Client: The target is a DUF4202 domain-containing protein from Bdellovibrionales: MSLEQFFSELIQKAEDSDEITNAGKDDEGFYKPTRTILLRHLHLLKDLHKKPLAKPMLKQSWAYVVEHVPAEWLVPGTKEDQAELKKML

The starting design is an 87-residue minibinder: MSEERRRELRRAFRSYSPEARRKLKEALEAIKRGESEEEVLRKLEELKNAAGGKVSIFIAFAFKAAILSPKGLEEVLKFVEEEMAKQ

Modelled complex:
């Protein structure tokens, strides 16, 4: 499984999720569009994972993904995929 | 750039300090000039620090457009220059 395919699968899971929604609000009462924000991060990861210039932003995006999706979604397919993800970060 | 993405970008940009706004513009201009990856990465680190230790995802998504195409870069620079002119 390639990193591109891995991120594409995460995107699909986020789009299909009943648990990750845009309905929440932050501590100040403003809408917190968690699904929209998560999808932005996943698309950033998917589209820029091979761009060295993007590395600082990819680190931030991956931290957000780890914080907001179930841990079982994050089990990478192969040891090569795990190593490549770690290099990106 | 879609109207939704423009609105998101505007909100994020307006939350930035004047220093962070300048650092964003400087990083985008460095890409336009064809500066080395090392120089652009240094400017992105300066932007991150000026923005409080991380870059807003909406700013990052605009930066993605700028990295991927000259048209995207031009659009984002024009947006930034317009917003900075408003104080």
């Amino acid at each position: 499984m390639s990193l591109e395919q891995f991120f594409s699968e995460l995107i699909q899971k986020a789009e299909d999720s009943d648990e990750i929604t845009n309905a929440g609000k932050d501590d100040e009462g403003f809408y917190k569009p968690t699904r929209t924000i998560l999808l932005r991060h996943l698309h950033l990861l998917k589209d820029l994972h091979k761009k060295p210039l993007a590395k600082p932003m990819l680190k931030q995006s991956w931290a957000y993904v780890v914080e907001h999706v179930p841990a079982e979604w994050l089990v990478p397919g192969t040891k090569e995929d795990q190593a490549e993800l770690k290099k990106m970060l | 750039m879609s109207e939704e993405r423009r609105r998101e970008l505007r909100r994020a940009f307006r939350s930035y300090s004047p220093e962070a706004r300048r650092k964003l513009k400087e990083a985008l201009e460095a890409i336009k000039r064809g500066e080395s990856e090392e120089e652009v990465l240094r400017k992105l680190e300066e932007l991150k620090n000026a923005a409080g230790g991380k870059v807003s995802i909406f700013i990052a998504f605009a930066f993605k457009a700028a990295i991927l195409s000259p048209k995207g870069l031009e659009e984002v620079l024009k947006f930034v220059e317009e917003e900075m002119a408003k104080q």

What does the site look like?

Consultant: It is mostly helical. Target L48, L53, P56 and M57 form a hydrophobic patch, covered by V40 and L41 from binder helix 3 and by A60, F63, I67 and L68 from helix 4. Binder I57 and F61 lie against target R40, reaching target H41 and H43 respectively. Salt bridges join binder E8 to target R40 and binder K64 to target D47, while the backbone of binder loop residue V55 hydrogen-bonds to target Q60.

Each candidate is compared with the parent, the best design so far. Every structure here, like every gain, loss or unchanged result, is a computed estimate rather than a measurement.

Client: What does I57Y do to the binder?

Consultant: The predicted effect is strongly negative. The isoleucine on helix 4 rests against target R40 and H41, and with tyrosine no reliable complex emerges. The larger ring may not fit that space.

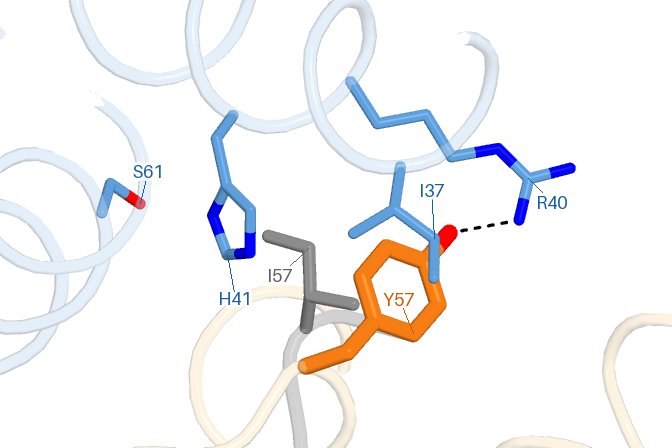
I57Y near target R40 and H41, with the old side chain gray, the new one orange and target residues blue. These views use one predicted model apiece and draw its polar contacts as dashes; the description keeps to bonds found in a majority of the models.

Client: How about E37D/L41V?

Consultant: This has a large positive predicted effect and becomes the parent. On helix 3, E37 only grazes target P52 and L53, whereas D37 sits against them. V41 keeps the leucine's contacts with target L53 and P56. Binder L44 and E45 now reach target P56, and binder I67 reaches target L48. Shorter side chains may let the helix settle closer, though neither edit can be credited alone.

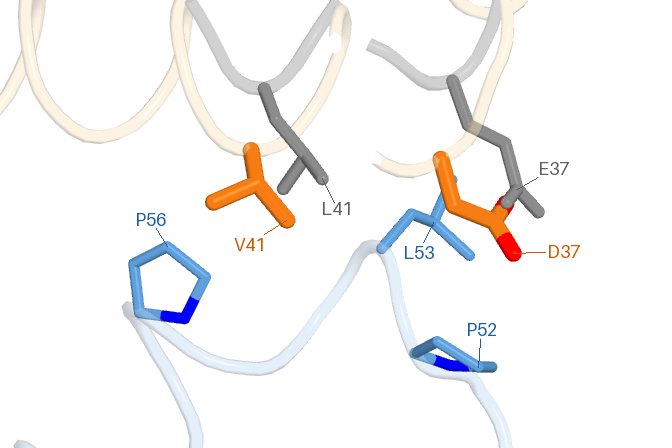
E37D/L41V beside target P52, L53 and P56.

Client: And V41Y/V55L?

Consultant: The predicted effect is negative, so the parent stays. Binder Y41 keeps target P56 but trades target L53 for K55, and binder D37 loses target P52. The new loop leucine retains the backbone hydrogen bond to target Q60 and adds target M57. The tyrosine may be crowding helix 3 away from its seat.

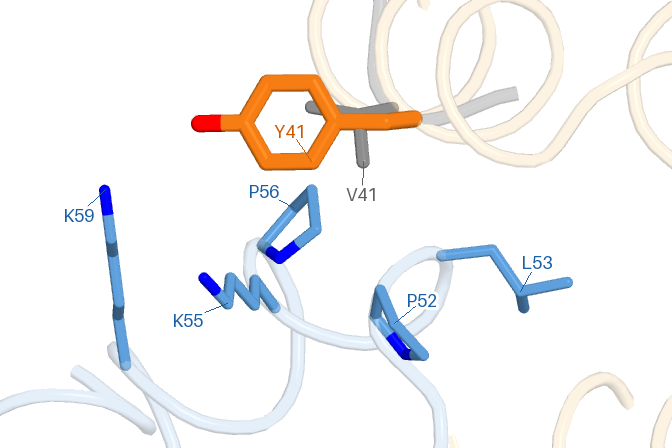
V41Y among target P52, L53, K55 and P56.

Client: What happens with E45Y/I57V?

Consultant: A large negative effect is predicted. In the parent, binder E45 touches target P56 and binder I57 meets target R40 and H41, but this candidate has no dependable placement. Added bulk at 45 or the lost methyl group at 57 could be responsible.

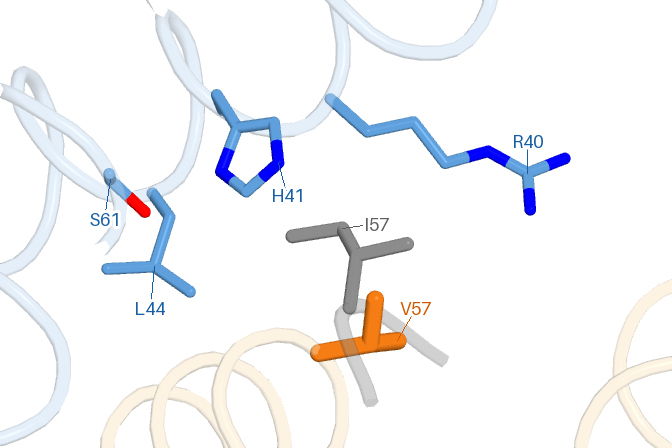
I57V overlaid on the parent's pose, near target R40, H41 and L44.

Client: What about L68Q alone?

Consultant: Its predicted effect is strongly negative. L68 on helix 4 lies against target L48, and with glutamine the binding arrangement becomes uncertain. A polar amide is probably a poor substitute in that leucine-to-leucine contact.

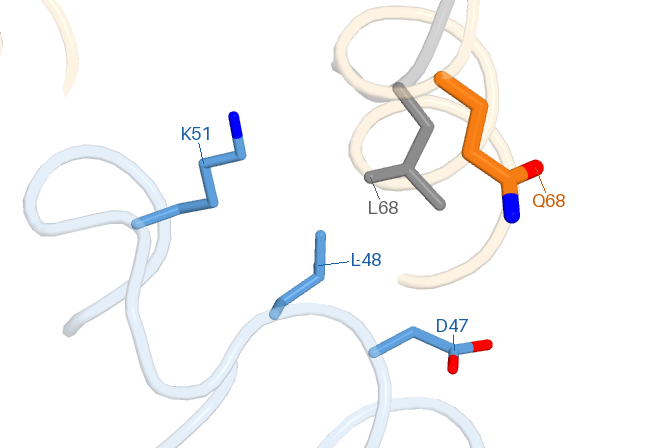
L68Q overlaid on the parent's pose, near target D47, L48 and K51.

Client: How does E8D/I67P fare?

Consultant: The prediction is a large negative effect, with no trustworthy complex. In the parent, E8 on helix 1 pairs with target R40, and I67 touches target L48, K51 and L53. Proline lacks the backbone NH that helices use and may distort helix 4, while the shorter aspartate may struggle to reach the arginine.

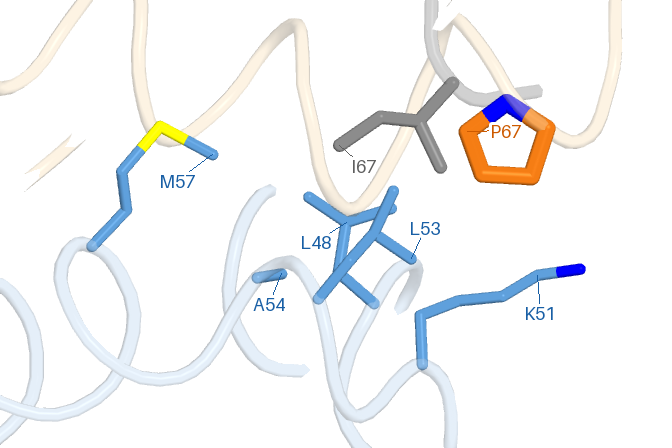
I67P overlaid on the parent's pose, near target L48, K51 and L53.

Client: And E4W/I67L?

Consultant: The predicted effect is sharply negative. On helix 1, W4 leans on target R40, which the glutamate hardly reaches. Binder L67 keeps target L48 and L53 but loses K51. Isoleucine's branching may suit this spot better, although the tryptophan could also carry a cost.

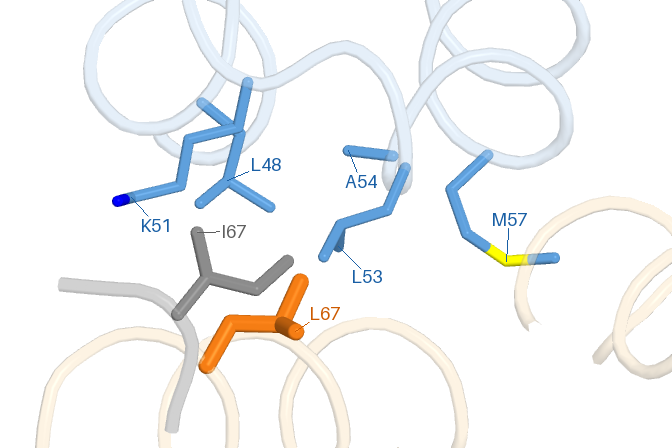
I67L beside target L48, K51 and L53.

Client: What comes of V41K/A60L?

Consultant: Together they have a strongly negative predicted effect. The parent's V41 covers target L53 and P56 and its A60 touches target M57, but the candidate cannot be placed with confidence. Lysine would bring a charge onto a hydrophobic surface and leucine would add bulk; this pair alone cannot separate their effects.

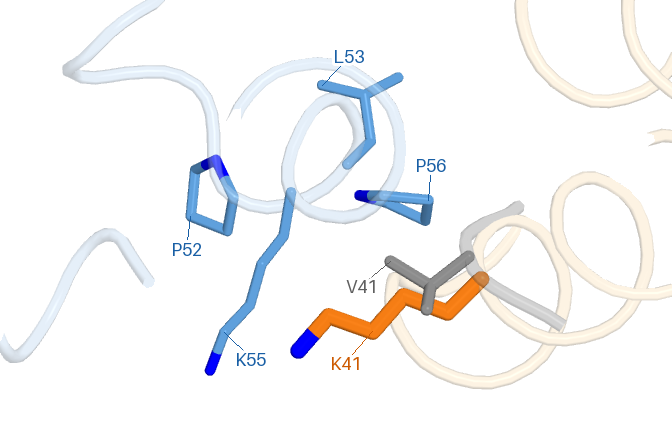
V41K overlaid on the parent's pose, near target L53 and P56.

Client: What about F58D/K64A?

Consultant: The predicted effect is about neutral, and the parent is kept. On helix 4, F58 rests on target R40, while D58 forms salt bridges with target K32 and R40 but sits near the like charges of target D26 and E28. Binder A64 keeps target L48 and gives up the lysine's salt bridge to target D47.

Elsewhere, binder R11 gains target F30, binder L44 gains target M57, and binder K54 pairs with target D27. However, binder A60 and F63 lose target M57, and binder F61 loses target H43. The gains and losses appear to cancel.

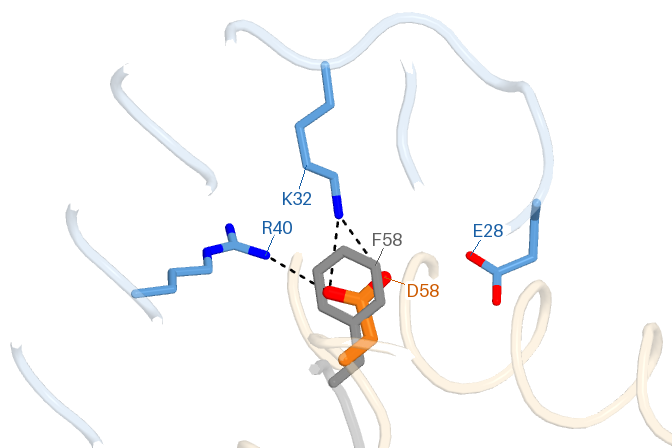
F58D with target E28, K32 and R40.

Client: How does E4D/I67F compare?

Consultant: It comes out with a large negative predicted effect. Binder position 4 goes from brushing target R40 to having no consistent contact. Binder F67 holds target L48 and L53 but exchanges K51 for A54. Leucine at 67 also loses that lysine, which suggests that shape matters as well as hydrophobicity, though both candidates also change position 4.

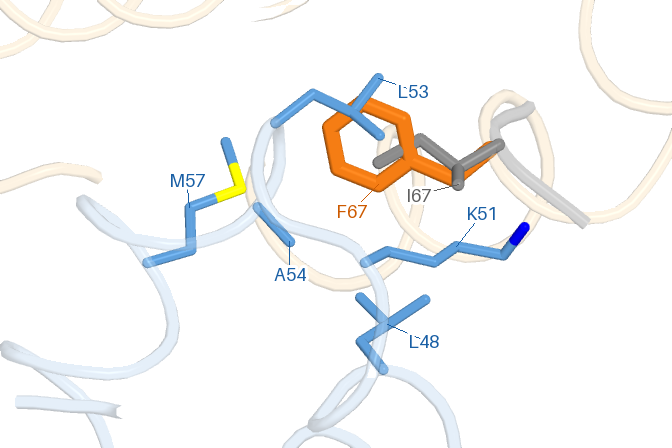
I67F among target L48, K51, L53 and A54.

Client: And V40F/V41I?

Consultant: The predicted effect is heavily negative. Both helix 3 valines touch target L53, with V41 also on target P56, and enlarging them leaves no convincing bound structure. This face of the helix may have little spare room.

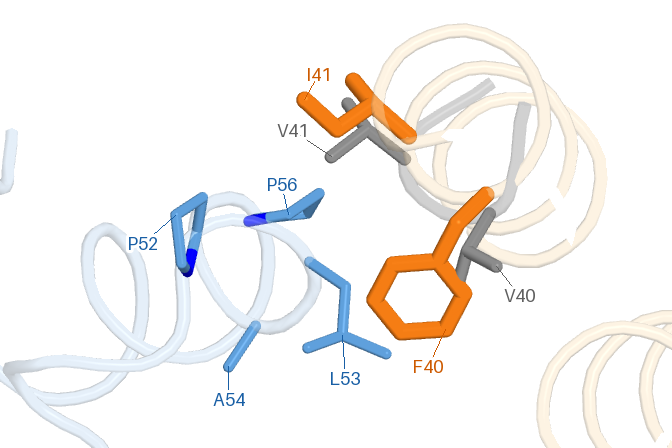
V40F/V41I overlaid on the parent's pose, near target P52, L53 and P56.

Client: What does V41M/K64I give?

Consultant: A strongly negative predicted effect, again without a reliable complex. Methionine lengthens the side chain facing target L53 and P56, and isoleucine removes a lysine that touches target L48 and pairs with target D47. The neutral F58D/K64A candidate also lacks that salt bridge, so its loss may not be the whole explanation.

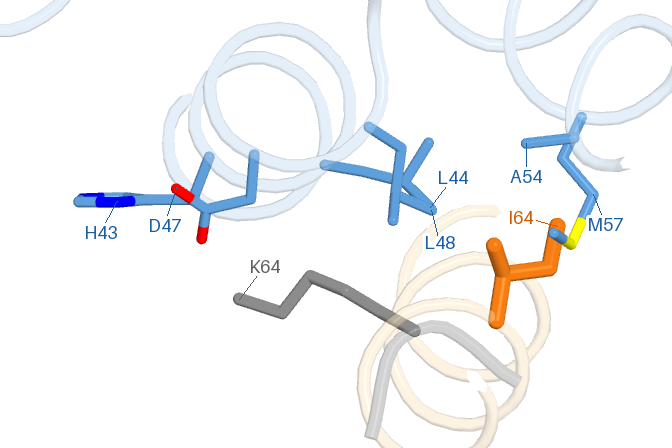
K64I overlaid on the parent's pose, near target L44, D47 and L48.

Client: What about A60L by itself?

Consultant: The predicted effect is positive, and this candidate becomes the parent. Alanine on helix 4 reaches only target M57, while leucine spans target L44 and M57. Binder L44 and I67 also gain contact with target M57, so the larger side chain seems to fill a hydrophobic gap. This points to V41K as the damaging edit in V41K/A60L.

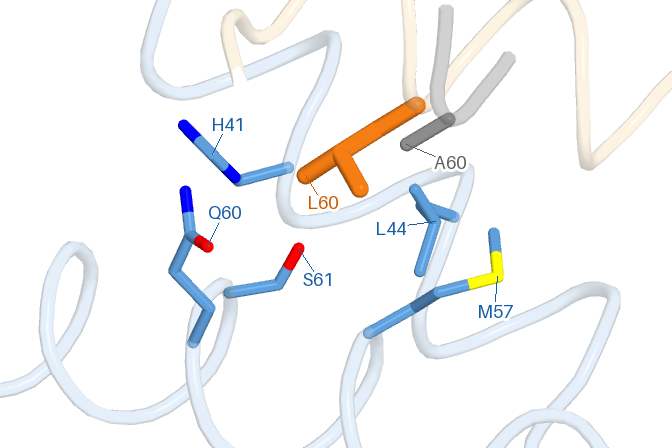
A60L beside target L44 and M57.

Client: How does L44M/L68F do on that parent?

Consultant: Its predicted effect is large and negative. On helix 3, M44 keeps the leucine's contacts with target P56 and M57. Binder F68 extends beyond target L48 to D47 and K51, binder F61 gains target L44, and binder K64 lies more closely against target D47. But binder I67 loses target L48 and M57. The ring may displace its neighbor, so added contacts need not mean a better fit.

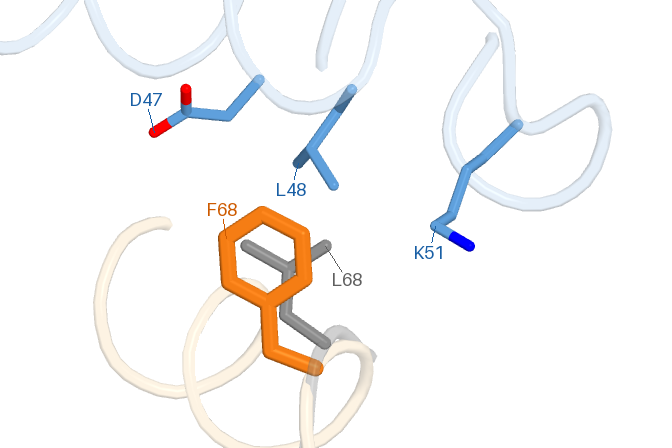
L68F with target D47, L48 and K51.

Client: And L44R/L68K at the same positions?

Consultant: A strongly negative effect is predicted, and the binder finds no well-defined position. In the parent, binder L44 covers target P56 and M57, and binder L68 covers target L48. Burying charged groups against those nonpolar residues is probably costly.

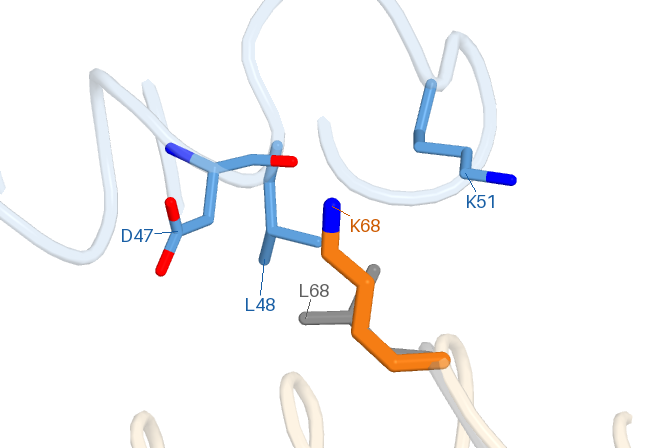
L68K overlaid on the parent's pose, near target D47, L48 and K51.

Client: What happens with V55K/F61A?

Consultant: The predicted effect is very negative, with no credible complex to inspect. The parent's V55 bonds to target Q60 through its backbone, which lysine could in principle still do, and its F61 lies along target R40. Alanine may leave that arginine uncovered, but the new charge in the loop could also contribute.

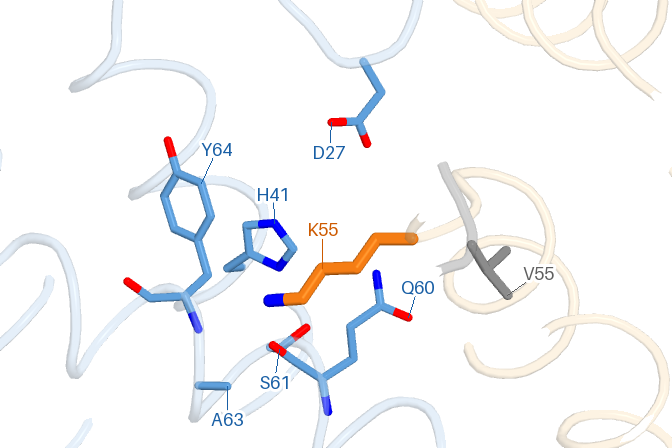
V55K overlaid on the parent's pose, near target Q60, S61 and Y64.

Client: What about F63I?

Consultant: This edit is essentially neutral in the prediction and is not carried forward. Phenylalanine and isoleucine both touch target M57 from helix 4, so the contact does not seem to need an aromatic ring.

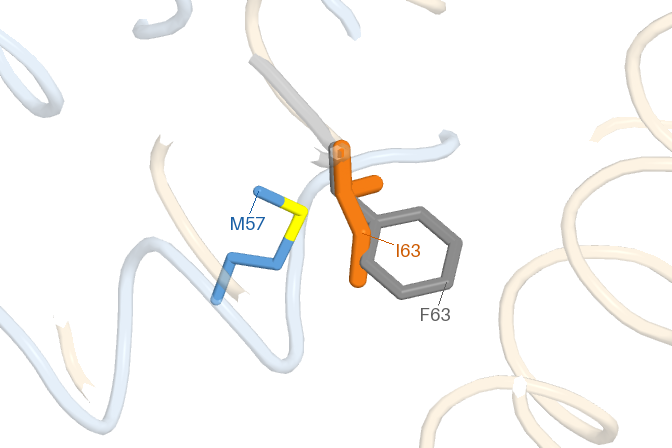
F63I beside target M57.

Client: And E45W/F61Y?

Consultant: That pair has a large negative predicted effect. Binder E45 meets target P56 and binder F61 meets target R40 in the parent, whereas the candidate's placement is unresolved. The bulky indole or the added hydroxyl might be hard to accommodate, but there are no dependable contacts to tell which.

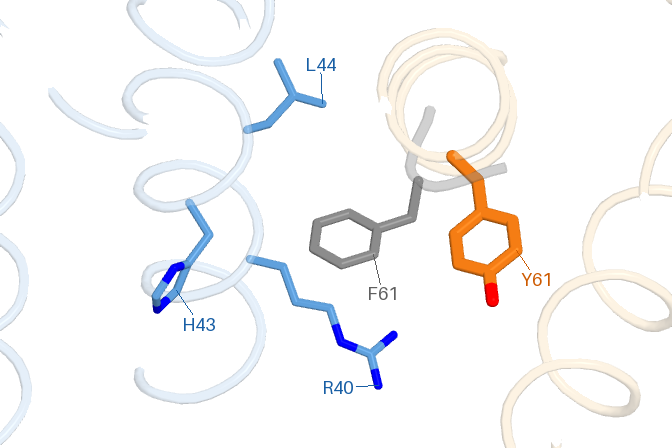
F61Y overlaid on the parent's pose, near target R40, H43 and L44.

Client: How does F61E/K64Q fare?

Consultant: The predicted effect is positive, and both edits are kept. Binder E61 still lies along target R40 and adds a salt bridge that phenylalanine cannot make. Binder Q64 preserves the lysine's contacts with target L44 and L48, replacing the salt bridge to target D47 with a hydrogen bond. Both side chains appear to combine packing with a suitable polar partner, though their separate contributions are unknown.

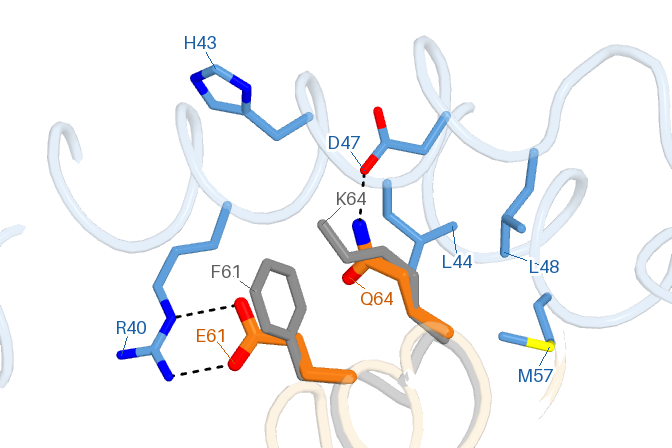
F61E/K64Q with target R40, L44, D47 and L48.

Client: Which design ranks best overall?

Consultant: The one carrying E37D/L41V/A60L/F61E/K64Q. Relative to the start, its predicted effect is strongly positive, and its interface is modelled with confidence.

Its sequence is: MSEERRRELRRAFRSYSPEARRKLKEALEAIKRGESDEEVVRKLEELKNAAGGKVSIFILEAFQAAILSPKGLEEVLKFVEEEMAKQ

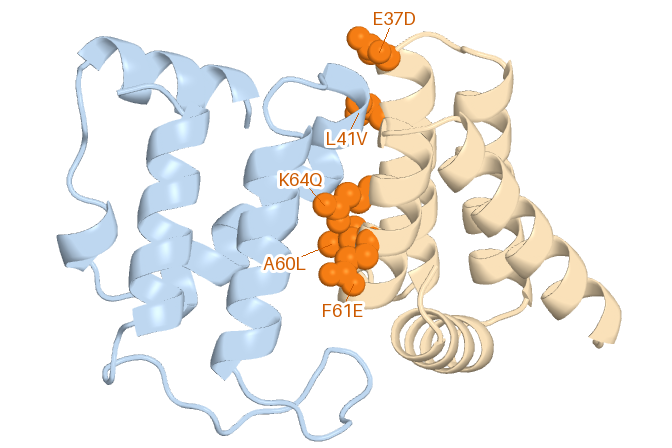
The whole final complex, with the target pale blue, the binder pale orange and side chains that differ from the start as orange spheres.

Client: So what does this target want from a binder?

Consultant: The predictions favor a closely fitted hydrophobic center. On binder helix 3, that means compact D37, V40 and V41 against the target's P52, L53 and P56 surface, with binder L44 over target P56 and M57. On helix 4, it means leucine at 60 to reach target L44 and M57, isoleucine at 67 among target L48, K51, L53 and M57, and leucine at 68 against target L48. Binder position 63 accepts either phenylalanine or isoleucine.

Around that center, they favor acidic binder E8 and E61 for target R40, binder I57 against target R40 and H41, and binder Q64 hydrogen-bonded to target D47. The binder loop also keeps its backbone bond to target Q60.

They disfavor tyrosine at binder position 57, glutamine at 68 and lysine at 41. With less certainty, because those edits come in pairs, they also argue against extra bulk at 40, 41 and 45, charge at 44 or 68, and replacing I67 or enlarging L68. Added size is favored at 60, where the leucine appears to have a gap to fill.